The target is a bacterial protein containing a polymerase beta nucleotidyltransferase domain. The site spans a glutamate-rich helix, the loop and strand that follow it, and the N-terminal segment.

Target sequence: MGINSVYDGGKEENYNMNIMPVSELIDKVEEICKANGVKRLDLFGSFATGTATDTSDIDFVVYGCEDILELEEALEEIPTLRKIDIFDYENIHNEFLLEDIKKYGKQIY

Starting binder, a helical miniprotein of 87 residues: MSEKERRIERRIDELVEEIDELLKKVAKALEEFAKRPGGKKVEEIYEQAVENAELAKEYRNSDIRDALQELVFIRNVLRILLKAMQQ

Predicted structure:
């Protein structure tokens, strides 16, 4: 069952749950990350590999983030139903995950 | 309790308060909106949000970060739903 399967009913029935396009979501995430002092931002996971679906989470890797909780709070205000997952690069200790980020991540800035 | 956990618990408390307020507003808007085409689907979304919010409140003691993420999602669903119903 996809993330939005229950909540994806607004567009067809005279009400509109106004689902934000992924490109706009990425732009908002970039803006907020820059405002919070994040030095580099990568797209990761299914959106970076081209395997994402309408219900996929969107994964980012942030570099040089001094306060991940403050960043996450800022991102929570984006009016999206899509789940945003943030990987805090400097706190990743799993070598396989680090290799996957390096190999499959797509740098946004 | 760690500093990070205390900050997350405070954030969860804030989200729960907002969700409770949003649920009341959505329920009131549904008195009229449920009669319209598509109103049944909106009512289903509301009912699912009520159920999921209660589950997340129970879950917070065993997985506080997953509970936080679920509550953020529910809050966003309710904000978007209420805005759509008021137009």
């Amino acid at each position: 069952m996809g993330i939005n399967s229950v909540y994806d009913g607004g567009k067809e029935e005279n009400y509109n749950m106004n689902i934000m396009p992924v490109s706009e979501l990425i732009d908002k995430v970039e803006e907020i990350c820059k405002a919070n002092g994040v030095k580099r931002l990568d797209l990761f996971g299914s959106f970076a590999t081209g395997t994402a679906t309408d219900t996929s989470d969107i994964d980012f890797v942030v570099y040089g983030c001094e306060d991940i909780l403050e960043l996450e709070e800022a991102l929570e205000e984006i009016p999206t139903l899509r789940k945003i997952d943030i990987f805090d690069y400097e706190n990743i200790h799993n070598e396989f995950l680090l290799e996957d980020i390096k190999k499959y991540g797509k740098q946004i800035y | 309790m760690s500093e990070k956990e205390r900050r997350i618990e405070r954030r969860i408390d804030e989200l729960v308060e907002e969700i409770d307020e949003l649920l009341k507003k959505v329920a009131k808007a549904l008195e009229e909106f449920a009669k319209r085409p598509g109103g049944k689907k909106v009512e289903e979304i509301y009912e699912q949000a009520v159920e999921n919010a209660e589950l997340a409140k129970e879950y917070r003691n065993s997985d506080i970060r997953d509970a936080l993420q679920e509550l953020v999602f529910i809050r966003n669903v309710l904000r978007i739903l209420l805005k759509a119903m008021q137009q």

All structures and outcomes here are computed predictions, untested by experiment. Each variant is built on and compared with the reference, the best design so far, and edits always refer to the binder.

Problem: What does V42F/Q48W do in helix 2?

Solution: It is predicted to impair binding greatly. In the starting binder, Val42 rests against target Tyr15 and Gln48 against target Val6. The aromatic replacements may be too bulky, but the variant cannot be placed reliably, so its contacts are unknown.

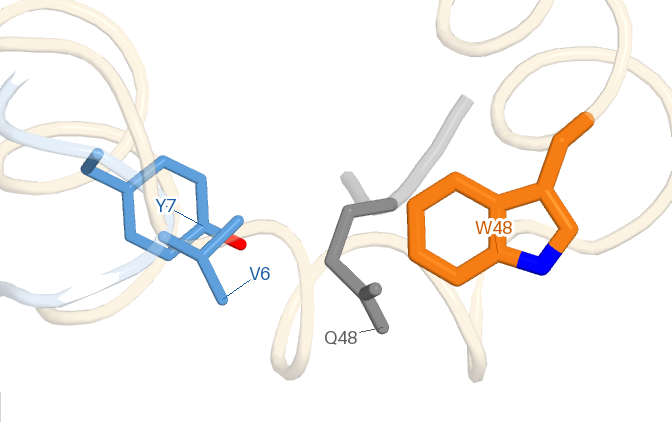
Q48W laid onto the earlier pose, with the old side chain gray, the new one orange and target Val6 and Tyr7 blue. Here and below, any dashes link polar atoms that lie close in one sampled model; some don't hold up in repeat predictions, and the text doesn't count them.

Problem: How does K4Q/R75K fare?

Solution: It is predicted to impair binding severely. Binder Arg75 hydrogen-bonds to the backbone of target Glu76 and forms a salt bridge with Glu77. Lysine keeps the charge but pairs with Glu76 instead, perhaps because it lacks arginine's broad, multi-donor tip. Binder position 4 also loses its contact with target Leu69.

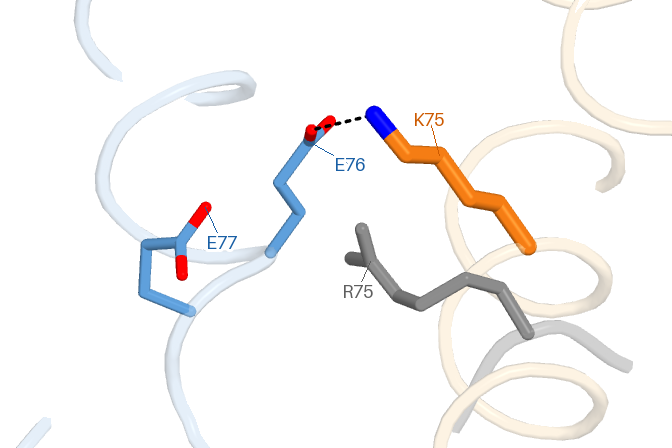
R75K beside target Glu76 and Glu77.

Problem: What follows from K41E/V77W?

Solution: The pair is predicted to improve binding and becomes the reference. Binder Trp77 reaches target Met17 as well as Leu81, which valine already touched. Binder Glu41 gives up lysine's hydrogen bond to the target Val6 backbone and only grazes Tyr15. Added nonpolar contact may help, but neither edit is tested alone.

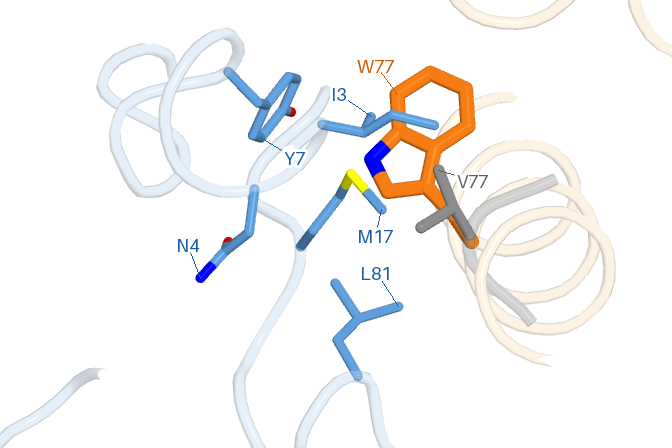
V77W among target Ile3, Asn4, Tyr7, Met17 and Leu81.

Problem: What about L68K/F73H in helix 3?

Solution: This variant is predicted to improve binding, and both edits carry forward. Where leucine only brushed target Glu76, binder Lys68 forms salt bridges with Glu72 and Glu76. Binder His73 stays against target Leu81, exchanges Ile3 for Tyr7, and adds a hydrogen bond to the Leu81 backbone that phenylalanine's ring cannot make. Both edits plausibly suit polar groups on the target.

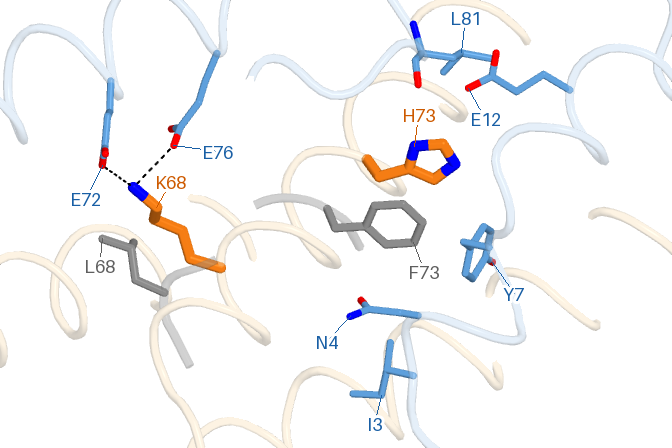
L68K/F73H with target Ile3, Asn4, Tyr7, Glu12, Glu72, Glu76 and Leu81.

Problem: How does Y59E/E70R compare?

Solution: Predicted binding is about the same, and the reference stays. Binder position 59 has no steady target contact in either form. Position 70 loses its contact with target Ile3, apparently at little cost.

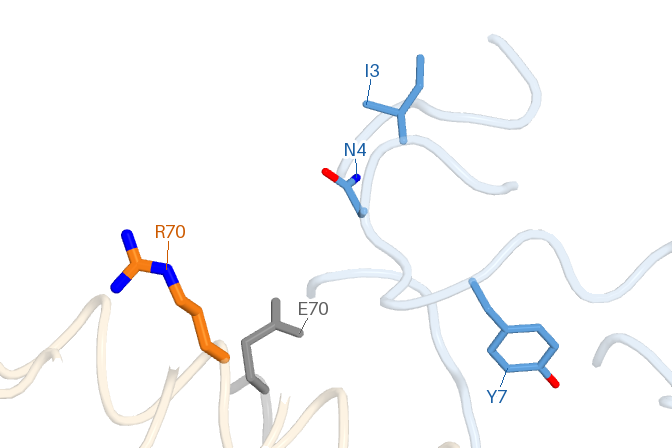
E70R near target Ile3, Asn4 and Tyr7.

Problem: What happens with R11Y/R79Y?

Solution: It is predicted to impair binding sharply. Binder Arg11 forms salt bridges with target Glu76 and Glu77, and binder Arg79 with Glu77. Tyrosine at 11 still hydrogen-bonds to Glu77, while tyrosine at 79 lies against target Pro79. Neutral rings probably cannot replace the charge pairing.

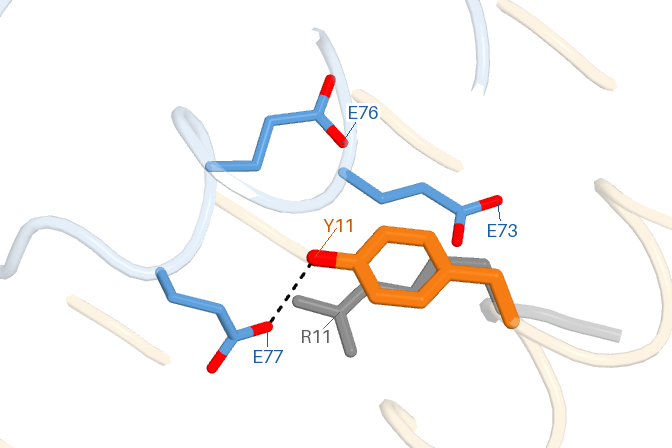
R11Y facing target Glu73, Glu76 and Glu77.

Problem: What is the effect of R11L/L55M?

Solution: The edits are predicted to impair binding greatly. Binder Leu11 still touches target Glu73 but makes neither salt bridge, and binder Asn76 loses its hydrogen bond to the target Thr80 backbone. Binder position 55 has no steady contact before or after, so losing Arg11 is the likelier cause.

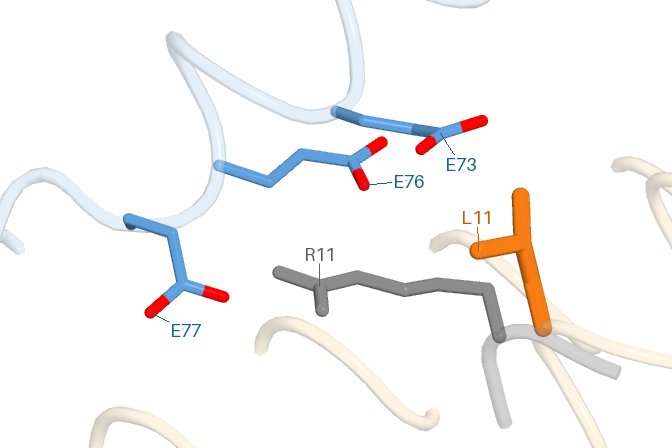
R11L facing target Glu73, Glu76 and Glu77.

Problem: How does R7S/K68A turn out?

Solution: It is predicted to impair binding severely. In the reference, binder Arg7 pairs with target Asp67 and touches Leu69, while binder Lys68 pairs with target Glu72 and Glu76. Short neutral side chains cannot make those salt bridges, a likely explanation, though the variant's placement is too uncertain to inspect.

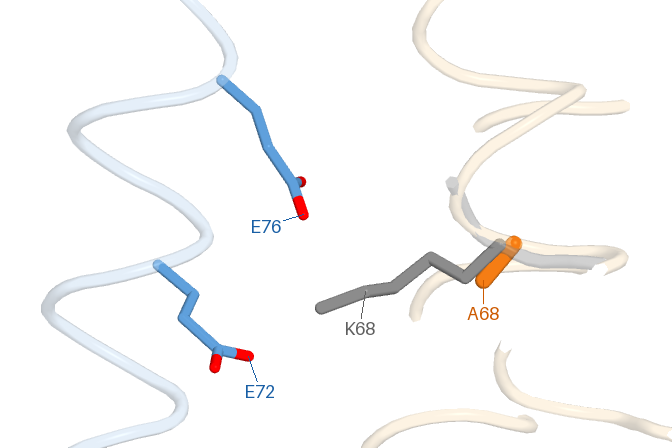
K68A laid onto the earlier pose, with target Glu72 and Glu76.

Problem: What does R7K/R11Y do?

Solution: It is predicted to impair binding. Binder Lys7 keeps the salt bridge to target Asp67 but loses Leu69. Binder Tyr11 touches target Glu73 and hydrogen-bonds to Glu76, probably a poor substitute for arginine's salt bridges.

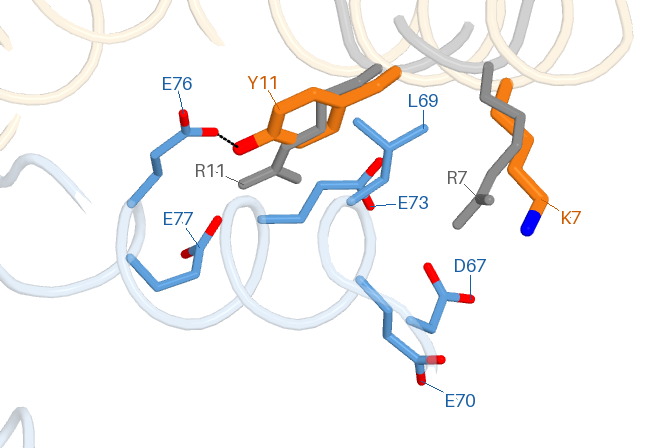
R7K/R11Y with target Asp67, Leu69, Glu70, Glu73, Glu76 and Glu77.

Problem: What comes of A56D/R75W?

Solution: The pair is predicted to impair binding greatly. Binder Trp75 lies against target Glu76 and Glu77 without arginine's hydrogen bond or salt bridge, suggesting that bulk is not enough here. Binder position 56 loses a faint contact with target Ile3, the binder shifts, and its Arg11 no longer pairs with target Glu77.

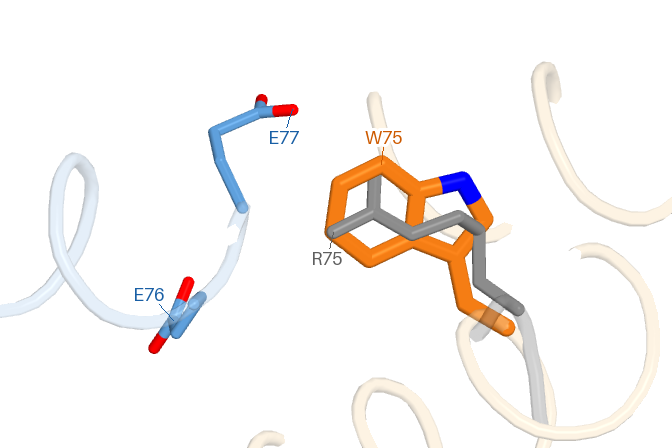
R75W beside target Glu76 and Glu77.

Problem: How does Q48E/W77I fare?

Solution: Predicted binding is essentially unchanged, so neither edit is kept. Binder Ile77 retains target Leu81 but not Met17, position 48 stays without a steady partner, and binder Gln69 gains a hydrogen bond to target Asp85. The large ring at 77 seems dispensable.

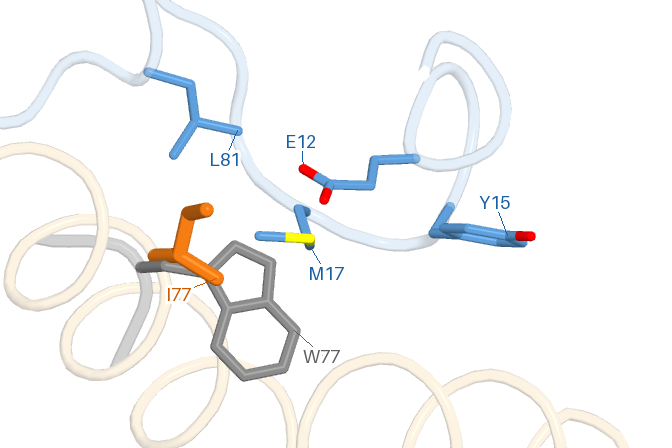
W77I among target Glu12, Tyr15, Met17 and Leu81.

Problem: What about L55F/R75Q?

Solution: It is predicted to impair binding sharply. Binder Phe55 gains contact with target Ile3, but the shorter, neutral glutamine at 75 holds neither target Glu76 nor Glu77. Binder Ile80 also loses target Met17. These losses apparently outweigh the new contact.

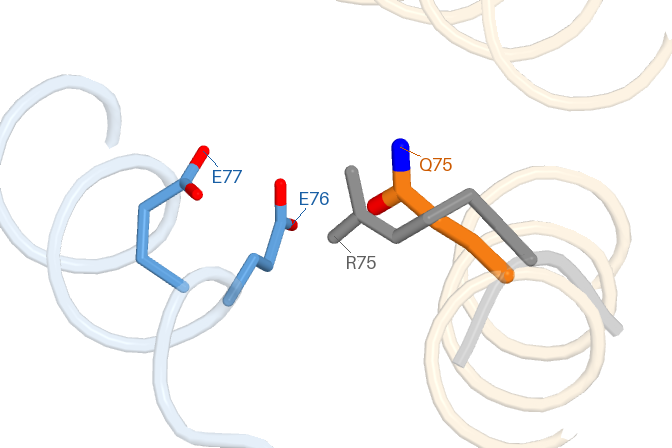
R75Q with target Glu76 and Glu77.

Problem: What follows from R11F/R79E?

Solution: This variant is predicted to impair binding severely. Binder Phe11 rests on target Glu73 and Glu76, binder Glu79 finds no steady partner, and both arginines' salt bridges disappear. Removing positive charge and adding negative charge probably suits this acidic helix poorly.

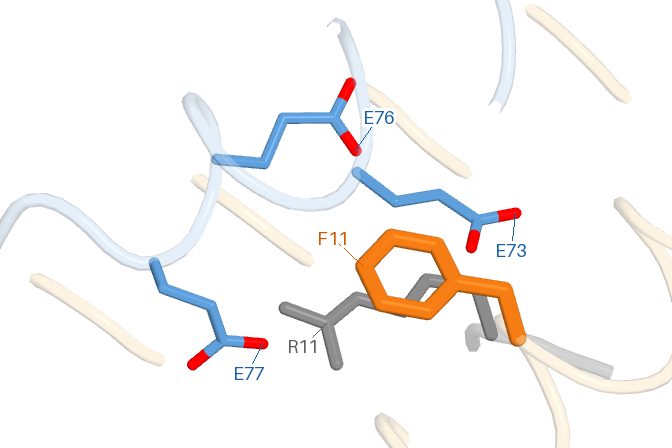
R11F facing target Glu73, Glu76 and Glu77.

Problem: How does I8F/E70R compare?

Solution: Predicted binding hardly changes, and the reference stands. Binder Phe8 touches target Leu69 as isoleucine did, so either nonpolar side chain seems to serve. The binder shifts, its position 70 loses target Ile3, and its Asn76 gains a hydrogen bond to the target Ile78 backbone.

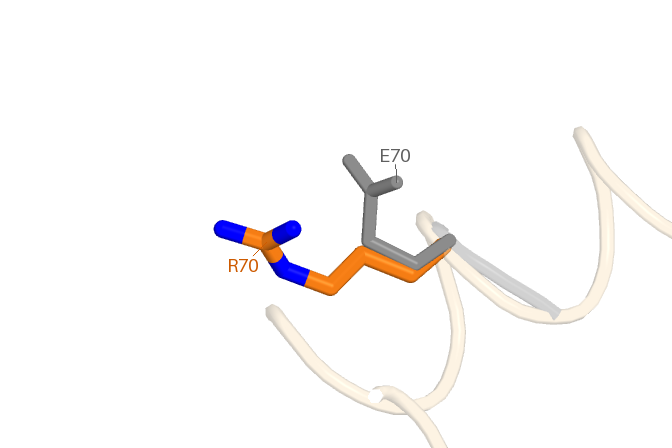
E70R with the old binder laid onto the new pose and no target residue close enough to draw.

Problem: What happens with Q69E/R79K?

Solution: Predicted binding stays about level, and the edits are not kept. Binder Glu69 turns a hydrogen bond with target Lys83 into a salt bridge, but sits near the like-charged Asp85. The binder shifts, and its Lys79 only grazes target Glu77, arginine's former partner. Gains and losses may cancel.

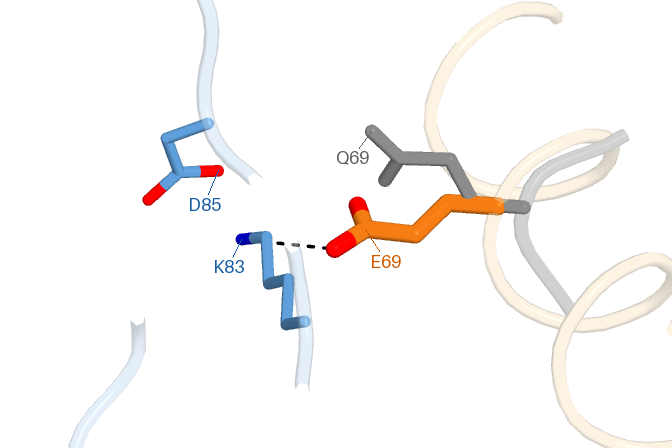
Q69E near target Lys83 and Asp85.

Problem: What is the effect of Q69K/W77V?

Solution: It is predicted to improve binding and becomes the reference. Binder Lys69 trades the hydrogen bond to target Lys83 for a salt bridge with Asp85. Binder Val77 keeps target Leu81 and touches Tyr7 instead of Met17. Binder Ile45, His73 and Asn76 gain contacts with target Tyr7, Ile3 and the Ile78 backbone, respectively. The new charge pair, a closer fit or both may be responsible.

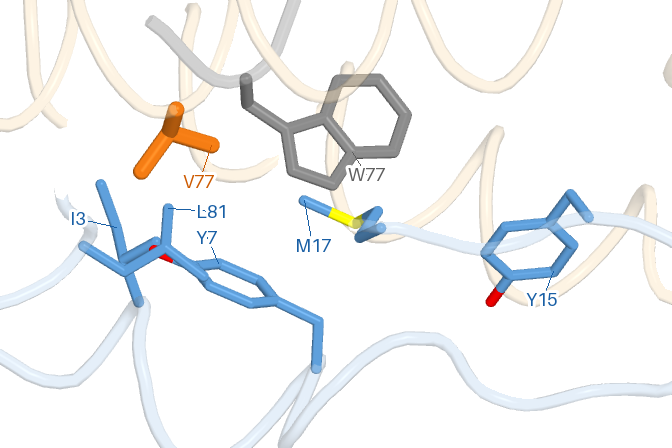
W77V among target Ile3, Tyr7, Tyr15, Met17 and Leu81.

Problem: How does R11H/N76R turn out?

Solution: It is predicted to impair binding greatly. Binder His11, shorter and mostly neutral, keeps target Glu73 but neither salt bridge, echoing other replacements there. Binder Arg76 touches target Pro79 and keeps the hydrogen bond to the Thr80 backbone, but loses the one to Ile78. Either edit may contribute.

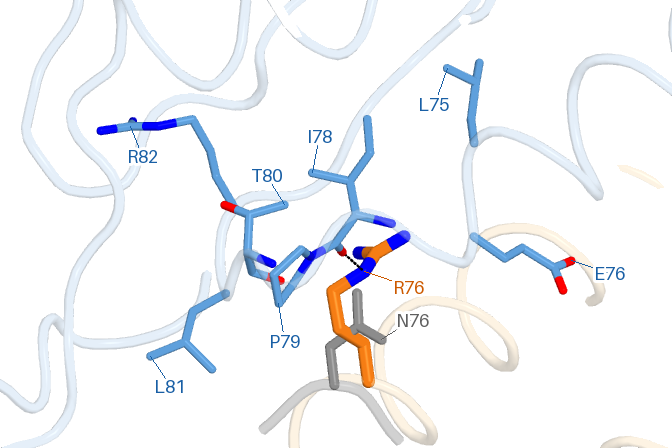
N76R with target Glu76, Ile78, Pro79, Thr80 and Leu81.

Problem: What does R7P/R75I do?

Solution: The pair is predicted to impair binding severely. Binder position 7 lets go of target Asp67 and Leu69, and position 75 of target Glu76 and Glu77. The binder shifts, and its Lys4, Ile8 and Arg11 lose packing contacts. Beyond the missing charges, proline may distort helix 1.

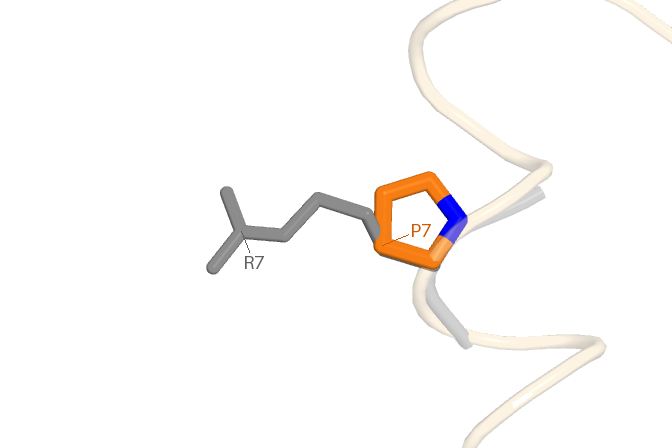
R7P with the old binder laid onto the new pose and no target residue close enough to draw.

The best design overall is the Q69K/W77V variant, which differs from the start by K41E/L68K/Q69K/F73H, position 77 having returned to valine. It is predicted to bind far better than the starting binder, with a confidently modelled interface.

Final sequence: MSEKERRIERRIDELVEEIDELLKKVAKALEEFAKRPGGKEVEEIYEQAVENAELAKEYRNSDIRDAKKELVHIRNVLRILLKAMQQ

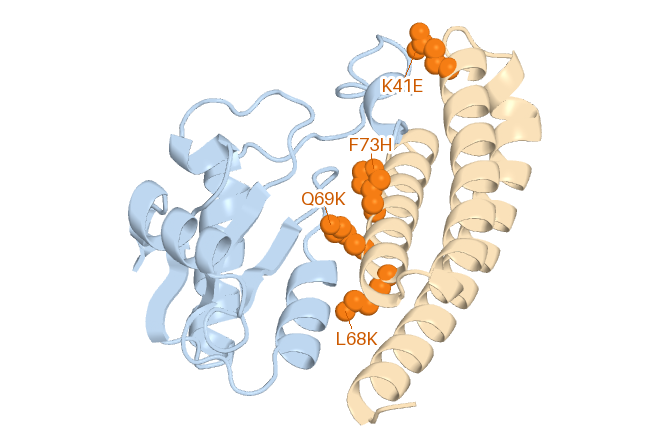
The final complex, target pale blue and binder pale orange, with side chains that differ from the start as orange spheres.

The predictions favor long, positively charged binder side chains along the target's acidic stretch: Arg7 for target Asp67, Arg65 and Lys68 for Glu72, and Arg11, Lys68, Arg75 and Arg79 around Glu76 and Glu77. Binder Lys69 adds a partner for target Asp85. The case is strongest for binder Arg11 and Arg75, since every variant replacing either fares worse, although always alongside a second edit.

At the target's loop, the favored design offers hydrogen bonds to the backbone from binder His73 and Asn76. Nonpolar binder residues complete the interface: Ile8 on target Leu69, Val42 and Ile45 on the target's N-terminal segment, and Val77, Ile80 and Leu81 over the patch formed by target Met17 and Leu81. Binder positions 59 and 70 appear tolerant, and 77 accepts several nonpolar sizes. The predictions argue against neutral residues at binder positions 11 and 75, and possibly even lysine at 75, against removing the charges at 7 and 68 together, and against pairing bulky aromatics at 42 and 48.